# Side-chain swaps in a nanobody against a Leuconostoc thioredoxin family protein

A helical glutamate stood out on this target, a thioredoxin family protein from Leuconostoc, with nanobody tyrosines packed against it and a hydrogen bond to its backbone. All structures and binding changes here were computed from modeled interfaces, not measured.

Target: MGGLFLIVLGTIIGGKIYYYTRINGYPDTANFSQRIHSLKLEDSSRKTILVFHKPGCPDCLAARSTIKSELRRNSNKVQGVVINTNNPKSKQYLAEYGVTKVPTIIYLQGDQVVDSTTSINNKEIKRVMRGNS

Starting nanobody: DVQLVESGGGLVQAGGSLRLSCAASGFTFSDYGVYWGRQAPGKGREWVSGITPESPYTAYASSVKGRFTISRDNAKNTLYLQMNNLKPEDTALYYCARGYPLDKKGGQYWGQGTQVTVSS

This is the structural model for those sequences.
């Protein structure tokens, strides 16, 4: 009895780890709706990067390590908001930001778009995520 | 010269229908996501429905899903909202908005709005 339960629990945990490390691998922002709403209310100097992605998308996987590295590189100066487009709540922001493909990276100052890209080229990703500053 | 001009609001009985229009000018309409918002008296602004630059992606607030239908006509630079089975809770100033630009700098633009009043 106990051994079967431990095996089932271990398989469930292992499957979740595999999904979050191999299939998705992005640092999804659970409260992205609240974060985006606050951009319209807060300090216009705040720098934010929006990343729209879909788990299992080949382009998203190809860009993942560069996007994650750039988010961490600037984490104390730039807020990263990672939006998993499988989340139904993301659809509002696909419409609002005009997002039609993934990955899409948008650099914001306050609520103003400074730059964006749908490229998976590392140089272009870095250029946008560093905000031309 | 970005302009968004809403029309089609009015007074309607509960259960009725209205069709709102938003005439857009001063920008390349087909390049932008566009959406409807509303503001009821004494409440904050509420996002209602949006549509991406290229169909078919549409989205709706849960309070209007199944009753409202968003559409756009890029040839006429016009955004529409078909509102069916209206309820008193739908009473608000309805405004259209041009979403954020991509591939260049900028923010959103908002129309002045059209009043919708639903009587019980």
């Amino acid at each position: 009895m106990g051994g079967l339960f431990l095996i089932v629990l271990g398989t469930i945990i292992g499957g979740k780890i595999y999904y979050y490390t191999r299939i998705n691998g992005y640092p999804d922002t659970a409260n992205f709706s609240q974060r985006i709403h606050s951009l319209k209310l807060e300090d216009s100097s705040r720098k934010t990067i929006l990343v729209f992605h879909k788990p299992g998308c080949p382009d998203c996987l190809a860009a993942r390590s560069t996007i994650k590295s750039e988010l961490r590189r600037n984490s104390n100066k730039v807020q990263g908001v990672v939006i998993n487009t499988n989340n139904p709540k993301s659809k509002q922001y696909l419409a609002e930001y005009g997002v039609t493909k993934v990955p899409t990276i948008i650099y914001l100052q306050g609520d103003q778009v400074v730059d964006s890209t749908t490229s998976i080229n590392n140089k272009e990703i870095k250029r946008v995520m560093r905000g031309n500053s | 010269d970005v302009q968004l001009v809403e029309s089609g609001g009015g007074l309607v009985q509960a259960g009725g229908s209205l069709r709102l229009s938003c005439a857009a000018s001063g920008f390349t309409f087909s390049d932008y996501g566009v959406y409807w918002g509303r503001q009821a008296p004494g409440k904050g602004r509420e996002w209602v429905s949006g549509i991406t630059p290229e169909s078919p992606y549409t989205a709706y607030a849960s309070s209007v899903k199944g009753r409202f239908t968003i559409s756009r006509d890029n040839a006429k630079n016009t955004l529409y909202l078909q509102m069916n089975n209206l309820k008193p809770e739908d009473t608000a100033l309805y405004y259209c908005a041009r979403g954020y630009p991509l591939d260049k700098k900028g923010g959103q633009y908002w129309g002045q709005g059209t009043q919708v009043t639903v009587s019980s």

Numbering runs sequentially along each chain, without an antibody scheme. The glutamate, target E96, met binder Y35 in CDR1 and Y100 in CDR3. CDR2 covered target K91, L94, A95 and G98, while CDR3 followed the target strand from Q112 to V114. Each step changed the best binder so far, called the reference, and was compared with it.

## Step 1: E to D at position 54

When E to D at position 54 was modeled, the complex was stabilized. This CDR2 glutamate had only grazed target loop residue T100, whereas aspartate packed against it, suggesting that the shorter acid fitted better. Binder Y100 lost its packing on target D111, but the variant became the reference.

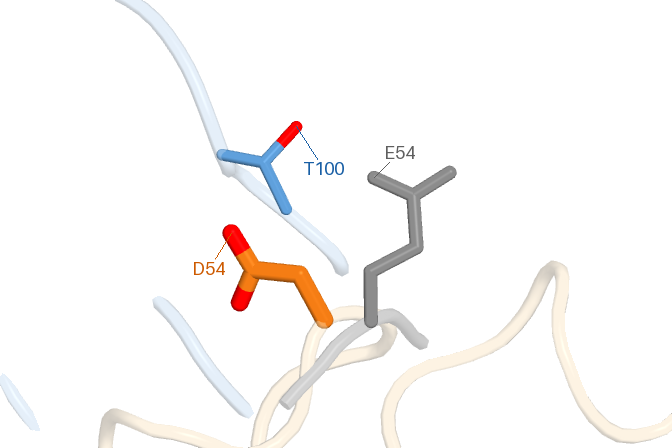
E to D at position 54 beside target T100, with the old side chain gray, the new one orange and the target blue. Each close-up shows one of several predicted models, with close polar atoms joined by dashes; some don't hold up in repeat predictions, and the text doesn't count them.

## Step 2: K to E at position 105

Evaluated next, K to E at position 105 was predicted to bind far more weakly than the reference. The CDR3 lysine had rested on target V114, and the variant could not be placed reliably. Shorter reach or reversed charge may have been responsible.

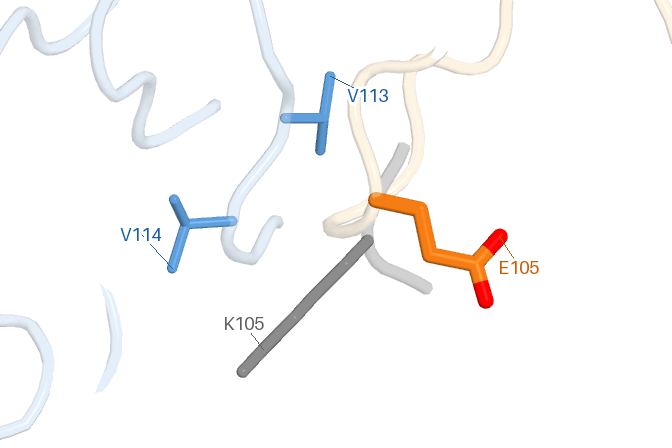
K to E at position 105, overlaid on the earlier pose, with target V113 and V114.

## Step 3: Q to R at position 108

With Q to R at position 108 applied, binding was presumably enhanced. The CDR3 glutamine had hardly reached target K40 and E96. Arginine formed a salt bridge with target D111 and packed against K40 despite their like charges. Binder Y100 regained its packing on D111 and hydrogen-bonded to it, while binder P101 settled on target V113. These gains apparently outweighed the repulsion, and R108 joined D54 in the reference.

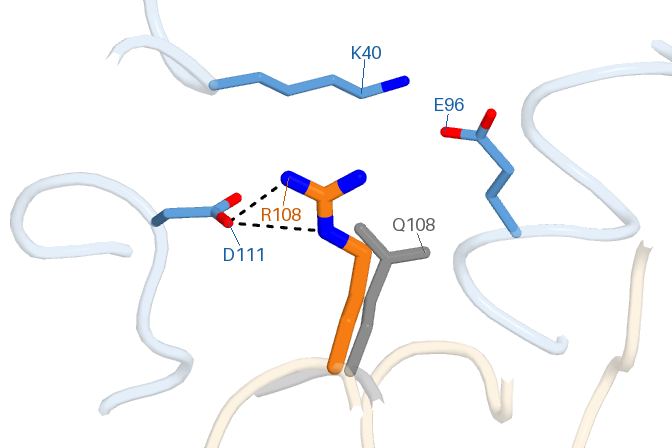
Q to R at position 108 with target K40, E96 and D111.

## Step 4: R to K at position 108

When R to K at position 108 was modeled, the complex was severely destabilized. Lysine kept the charge, yet no dependable binding geometry emerged. Arginine's longer reach and flat guanidinium group were probably needed to pair with target D111 while lying against K40.

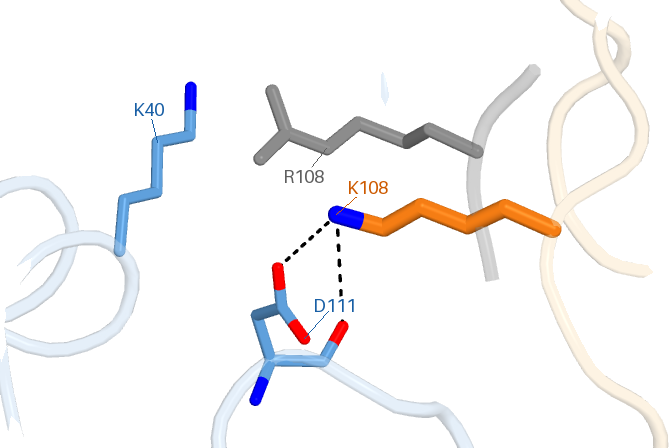
R to K at position 108 with target K40 and D111.

## Step 5: L to K at position 102

L to K at position 102 gave a binder expected to bind far more weakly than the reference. The CDR3 leucine had packed against target strand residue I106 and made a backbone hydrogen bond with S116. The variant's placement was uncertain, plausibly because burying a charge against isoleucine is costly.

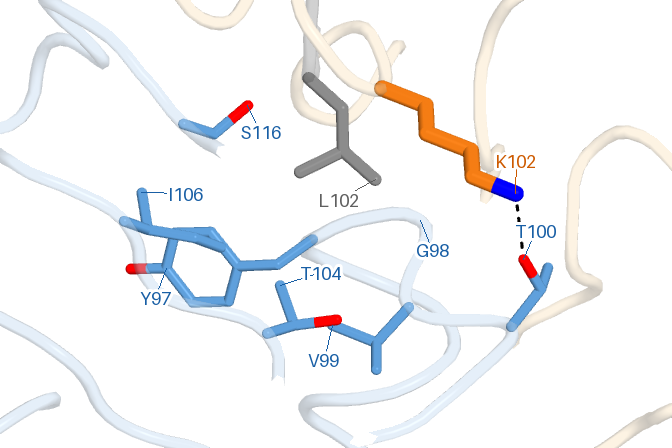
L to K at position 102 with target residues including Y97, I106 and S116.

## Step 6: D to E at position 103

With D to E at position 103 applied, predicted binding was roughly maintained. A glancing contact between this CDR3 residue and target S116 became a backbone hydrogen bond. That brought no clear benefit, so the reference kept D103.

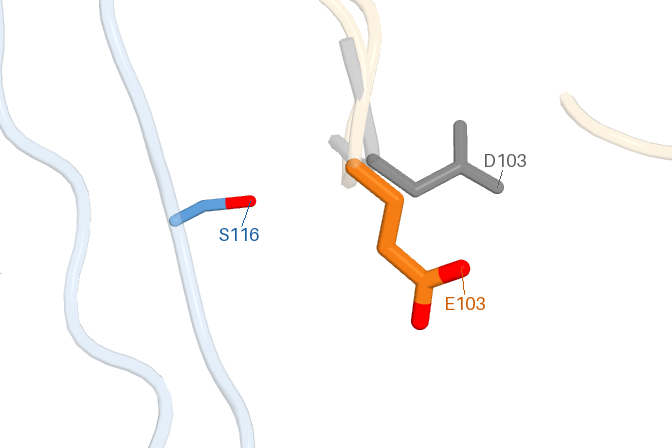
D to E at position 103 with target S116.

## Step 7: P to Y at position 53

When P to Y at position 53 was modeled, the complex was greatly destabilized. The CDR2 proline had nestled against target loop residues G98 and T100. Tyrosine yielded no convincing arrangement, perhaps because it replaced a compact, rigid ring with a bulky, rotatable one.

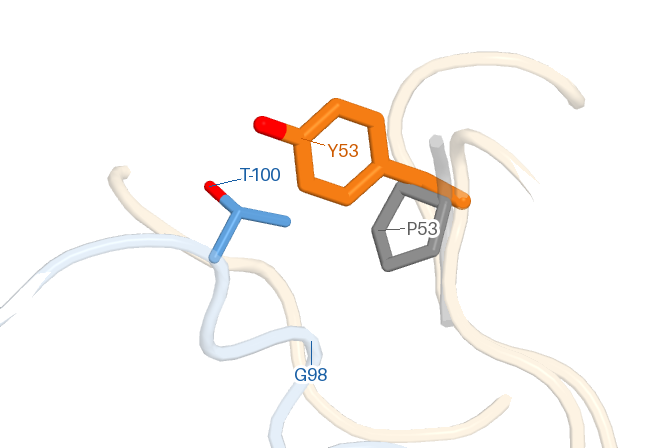
P to Y at position 53, overlaid on the earlier pose, with target G98 and T100.

## Step 8: Y to F at position 100

On evaluation, Y to F at position 100 gave much weaker predicted binding. Phenylalanine kept the backbone bond to target E96 and the packing on Y97, D111 and V113, but lost the hydrogen bond to D111. Binder W47 also lost a hydrogen bond to target E96, and binder P101 left V113. A new salt bridge from binder R108 to E96 did not compensate. Since the swap removed only a hydroxyl, that group probably helped organize the surrounding interface.

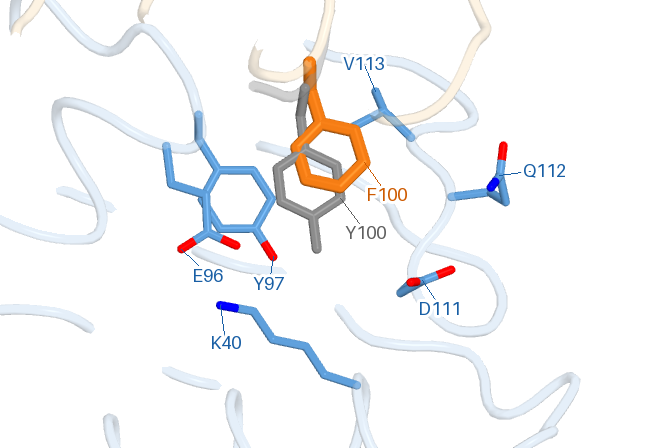
Y to F at position 100 with target residues including E96, Y97, D111 and V113.

## Step 9: P to A at position 53

With P to A at position 53 applied, expected binding was sharply reduced. Alanine gave no trustworthy pose either, so bulk alone could not explain this position. Proline's fit against target G98 and T100, or its restraint of the backbone, was the likelier requirement.

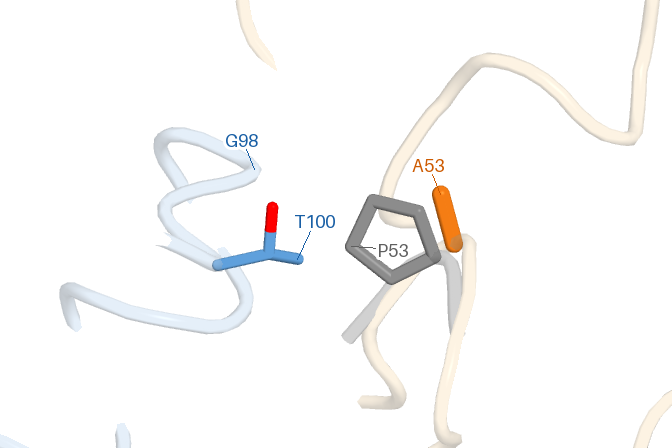
P to A at position 53 with target G98 and T100.

## Step 10: G to D at position 50

When G to D at position 50 was modeled, the complex was strongly destabilized. This CDR2 glycine had just brushed target helix residue A95, and the variant found no settled position. There was probably little room for a side chain, especially a charged one.

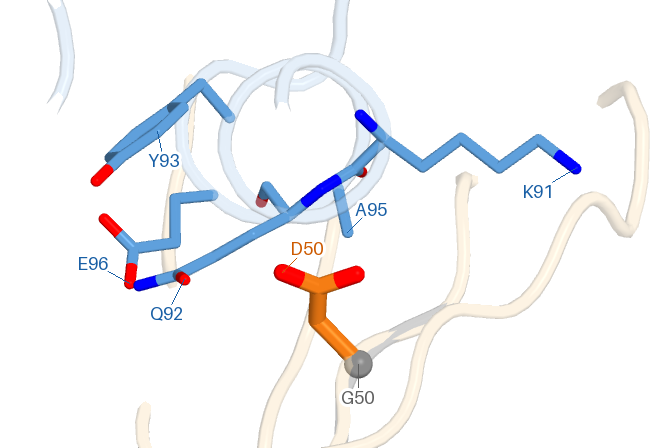
G to D at position 50, overlaid on the earlier pose, with target residues including Q92, A95 and E96.

## Step 11: Y to I at position 100

The binder carrying Y to I at position 100 was computed to bind far more weakly. Its orientation on the target was unresolved. Branched isoleucine offered neither a flat ring for target Y97 and V113 nor a hydroxyl for D111, so hydrophobicity alone seemed insufficient.

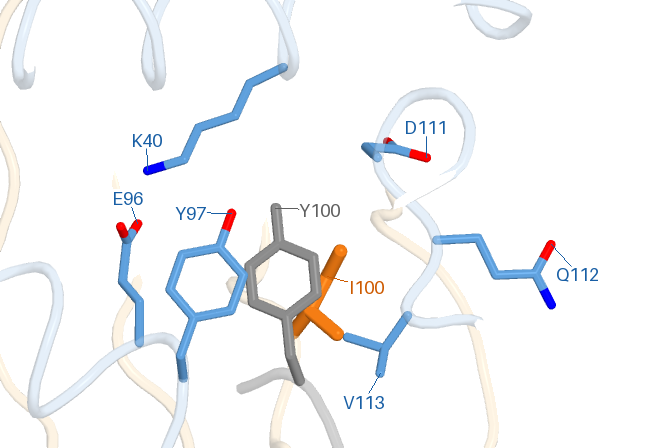
Y to I at position 100 with target residues including E96, Y97, D111 and V113.

## Step 12: K to L at position 105

With K to L at position 105 applied, predicted binding fell steeply. Leucine would ordinarily suit a valine such as target V114, but no reliable complex emerged. Together with the glutamate result, this suggested that lysine's charge or long, unbranched shape mattered, though the contacts did not reveal which.

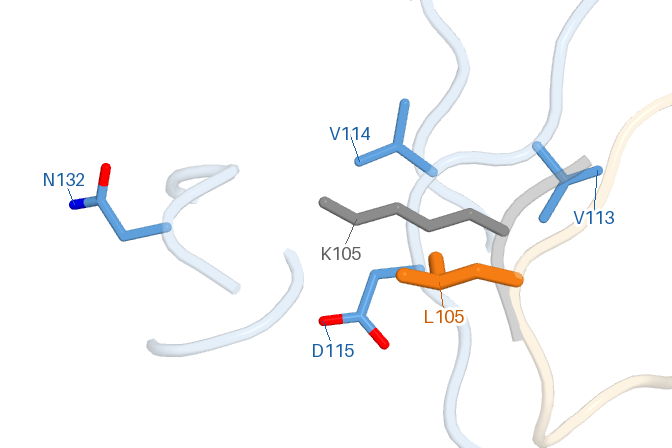
K to L at position 105 with target V113, V114, D115 and N132.

## Step 13: G to T at position 106

When G to T at position 106 was modeled, the complex was heavily destabilized. The CDR3 glycine had hydrogen-bonded to target V113, backbone to backbone. Threonine left the docking uncertain, perhaps because its branched side chain obstructed that close approach.

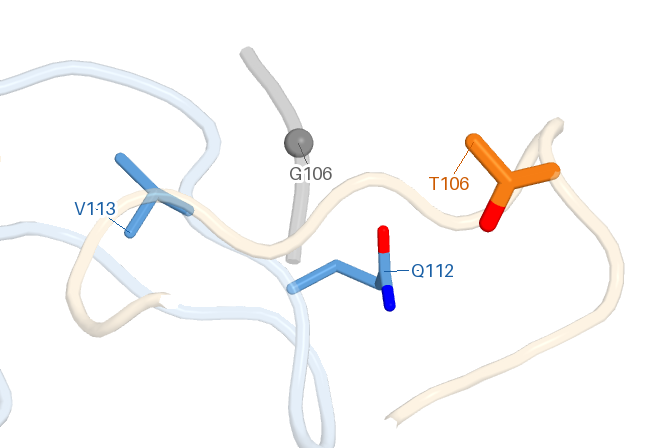
G to T at position 106, overlaid on the earlier pose, with target Q112 and V113.

## Step 14: P to K at position 56

Evaluated next, P to K at position 56 was predicted to bind more strongly than the reference. Neither residue at this CDR2 position touched the target consistently. Binder A59 gained packing on target Q92, while binder T52 lost it on target A95. The loop may have shifted, but the contacts did not clearly explain the gain. K56 was carried forward.

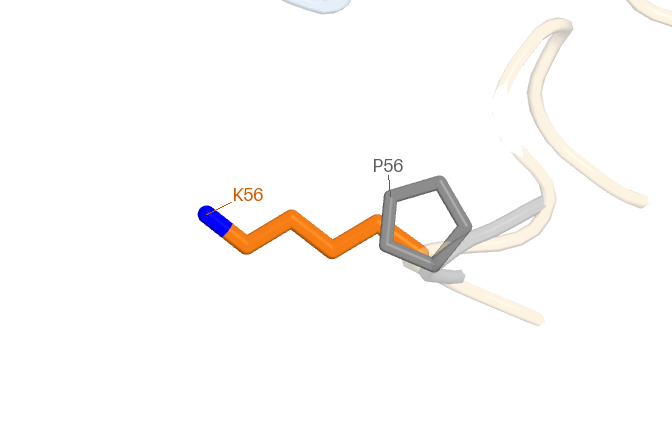
P to K at position 56, with no target residue near enough to draw.

## Step 15: L to G at position 102

With L to G at position 102 applied, computed binding was greatly reduced. Glycine kept the backbone bond with target S116 and added one with Y97, but leucine's packing on Y97 and I106 vanished. Binder W47 and Y100 lost their hydrogen bonds to target E96 and D111, respectively, and binder P101 came off V113. As with lysine, the result pointed to a need for nonpolar bulk.

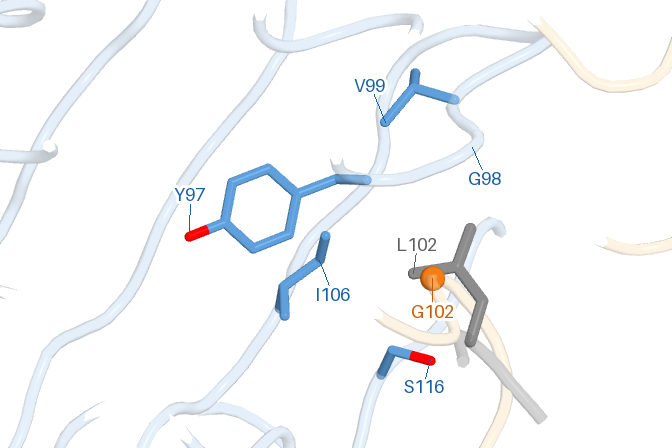
L to G at position 102 with target residues including Y97, I106 and S116.

## Step 16: G to Q at position 107

When G to Q at position 107 was modeled, the complex became far less stable. Glycine's backbone hydrogen bond with target Q112 disappeared, and glutamine made no lasting contact. Binder Y100 lost its hydrogen bond to target D111, and binder P101 and K105 left target V113 and V114. CDR3 may have needed glycine's conformational freedom to lie along this strand.

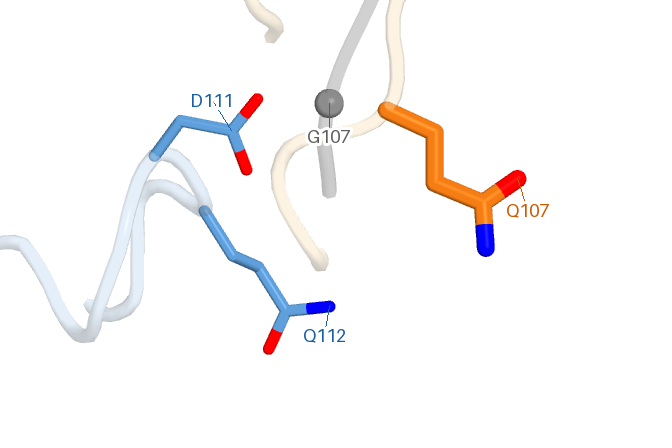
G to Q at position 107 with target D111 and Q112.

## The resulting design and what the target wants

The best design combined E to D at position 54, Q to R at position 108 and P to K at position 56. Its predicted binding was far better than the start's, and its interface was modeled with confidence.

Final nanobody: DVQLVESGGGLVQAGGSLRLSCAASGFTFSDYGVYWGRQAPGKGREWVSGITPDSKYTAYASSVKGRFTISRDNAKNTLYLQMNNLKPEDTALYYCARGYPLDKKGGRYWGQGTQVTVSS

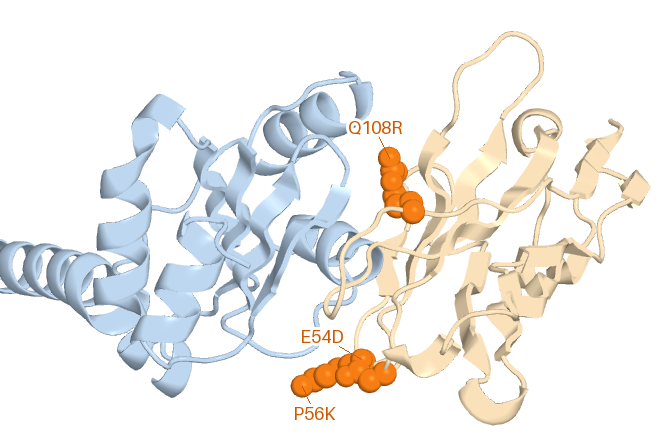
The whole final complex, with the target pale blue, the binder pale orange and the side chains changed from the start as orange spheres.

In CDR3, the predictions favored tyrosine at 100, with its ring against target Y97 and V113 and its hydroxyl toward D111, alongside arginine at 108 for the salt bridge. They also favored nonpolar leucine at 102 against target Y97 and I106, lysine at 105 over V114, and glycines at 106 and 107 along the strand. In CDR2, they preferred glycine at 50, proline at 53 and a short acid at 54 by target T100, and lysine over proline at 56.

Binder position 103 tolerated either acid. The swaps to avoid, by these predictions, were those adding side chains to the interface glycines, replacing P53 or K105, or charging or removing the side chain at 102. Even conservative swaps, Y to F at position 100 and R to K at position 108, carried large predicted costs.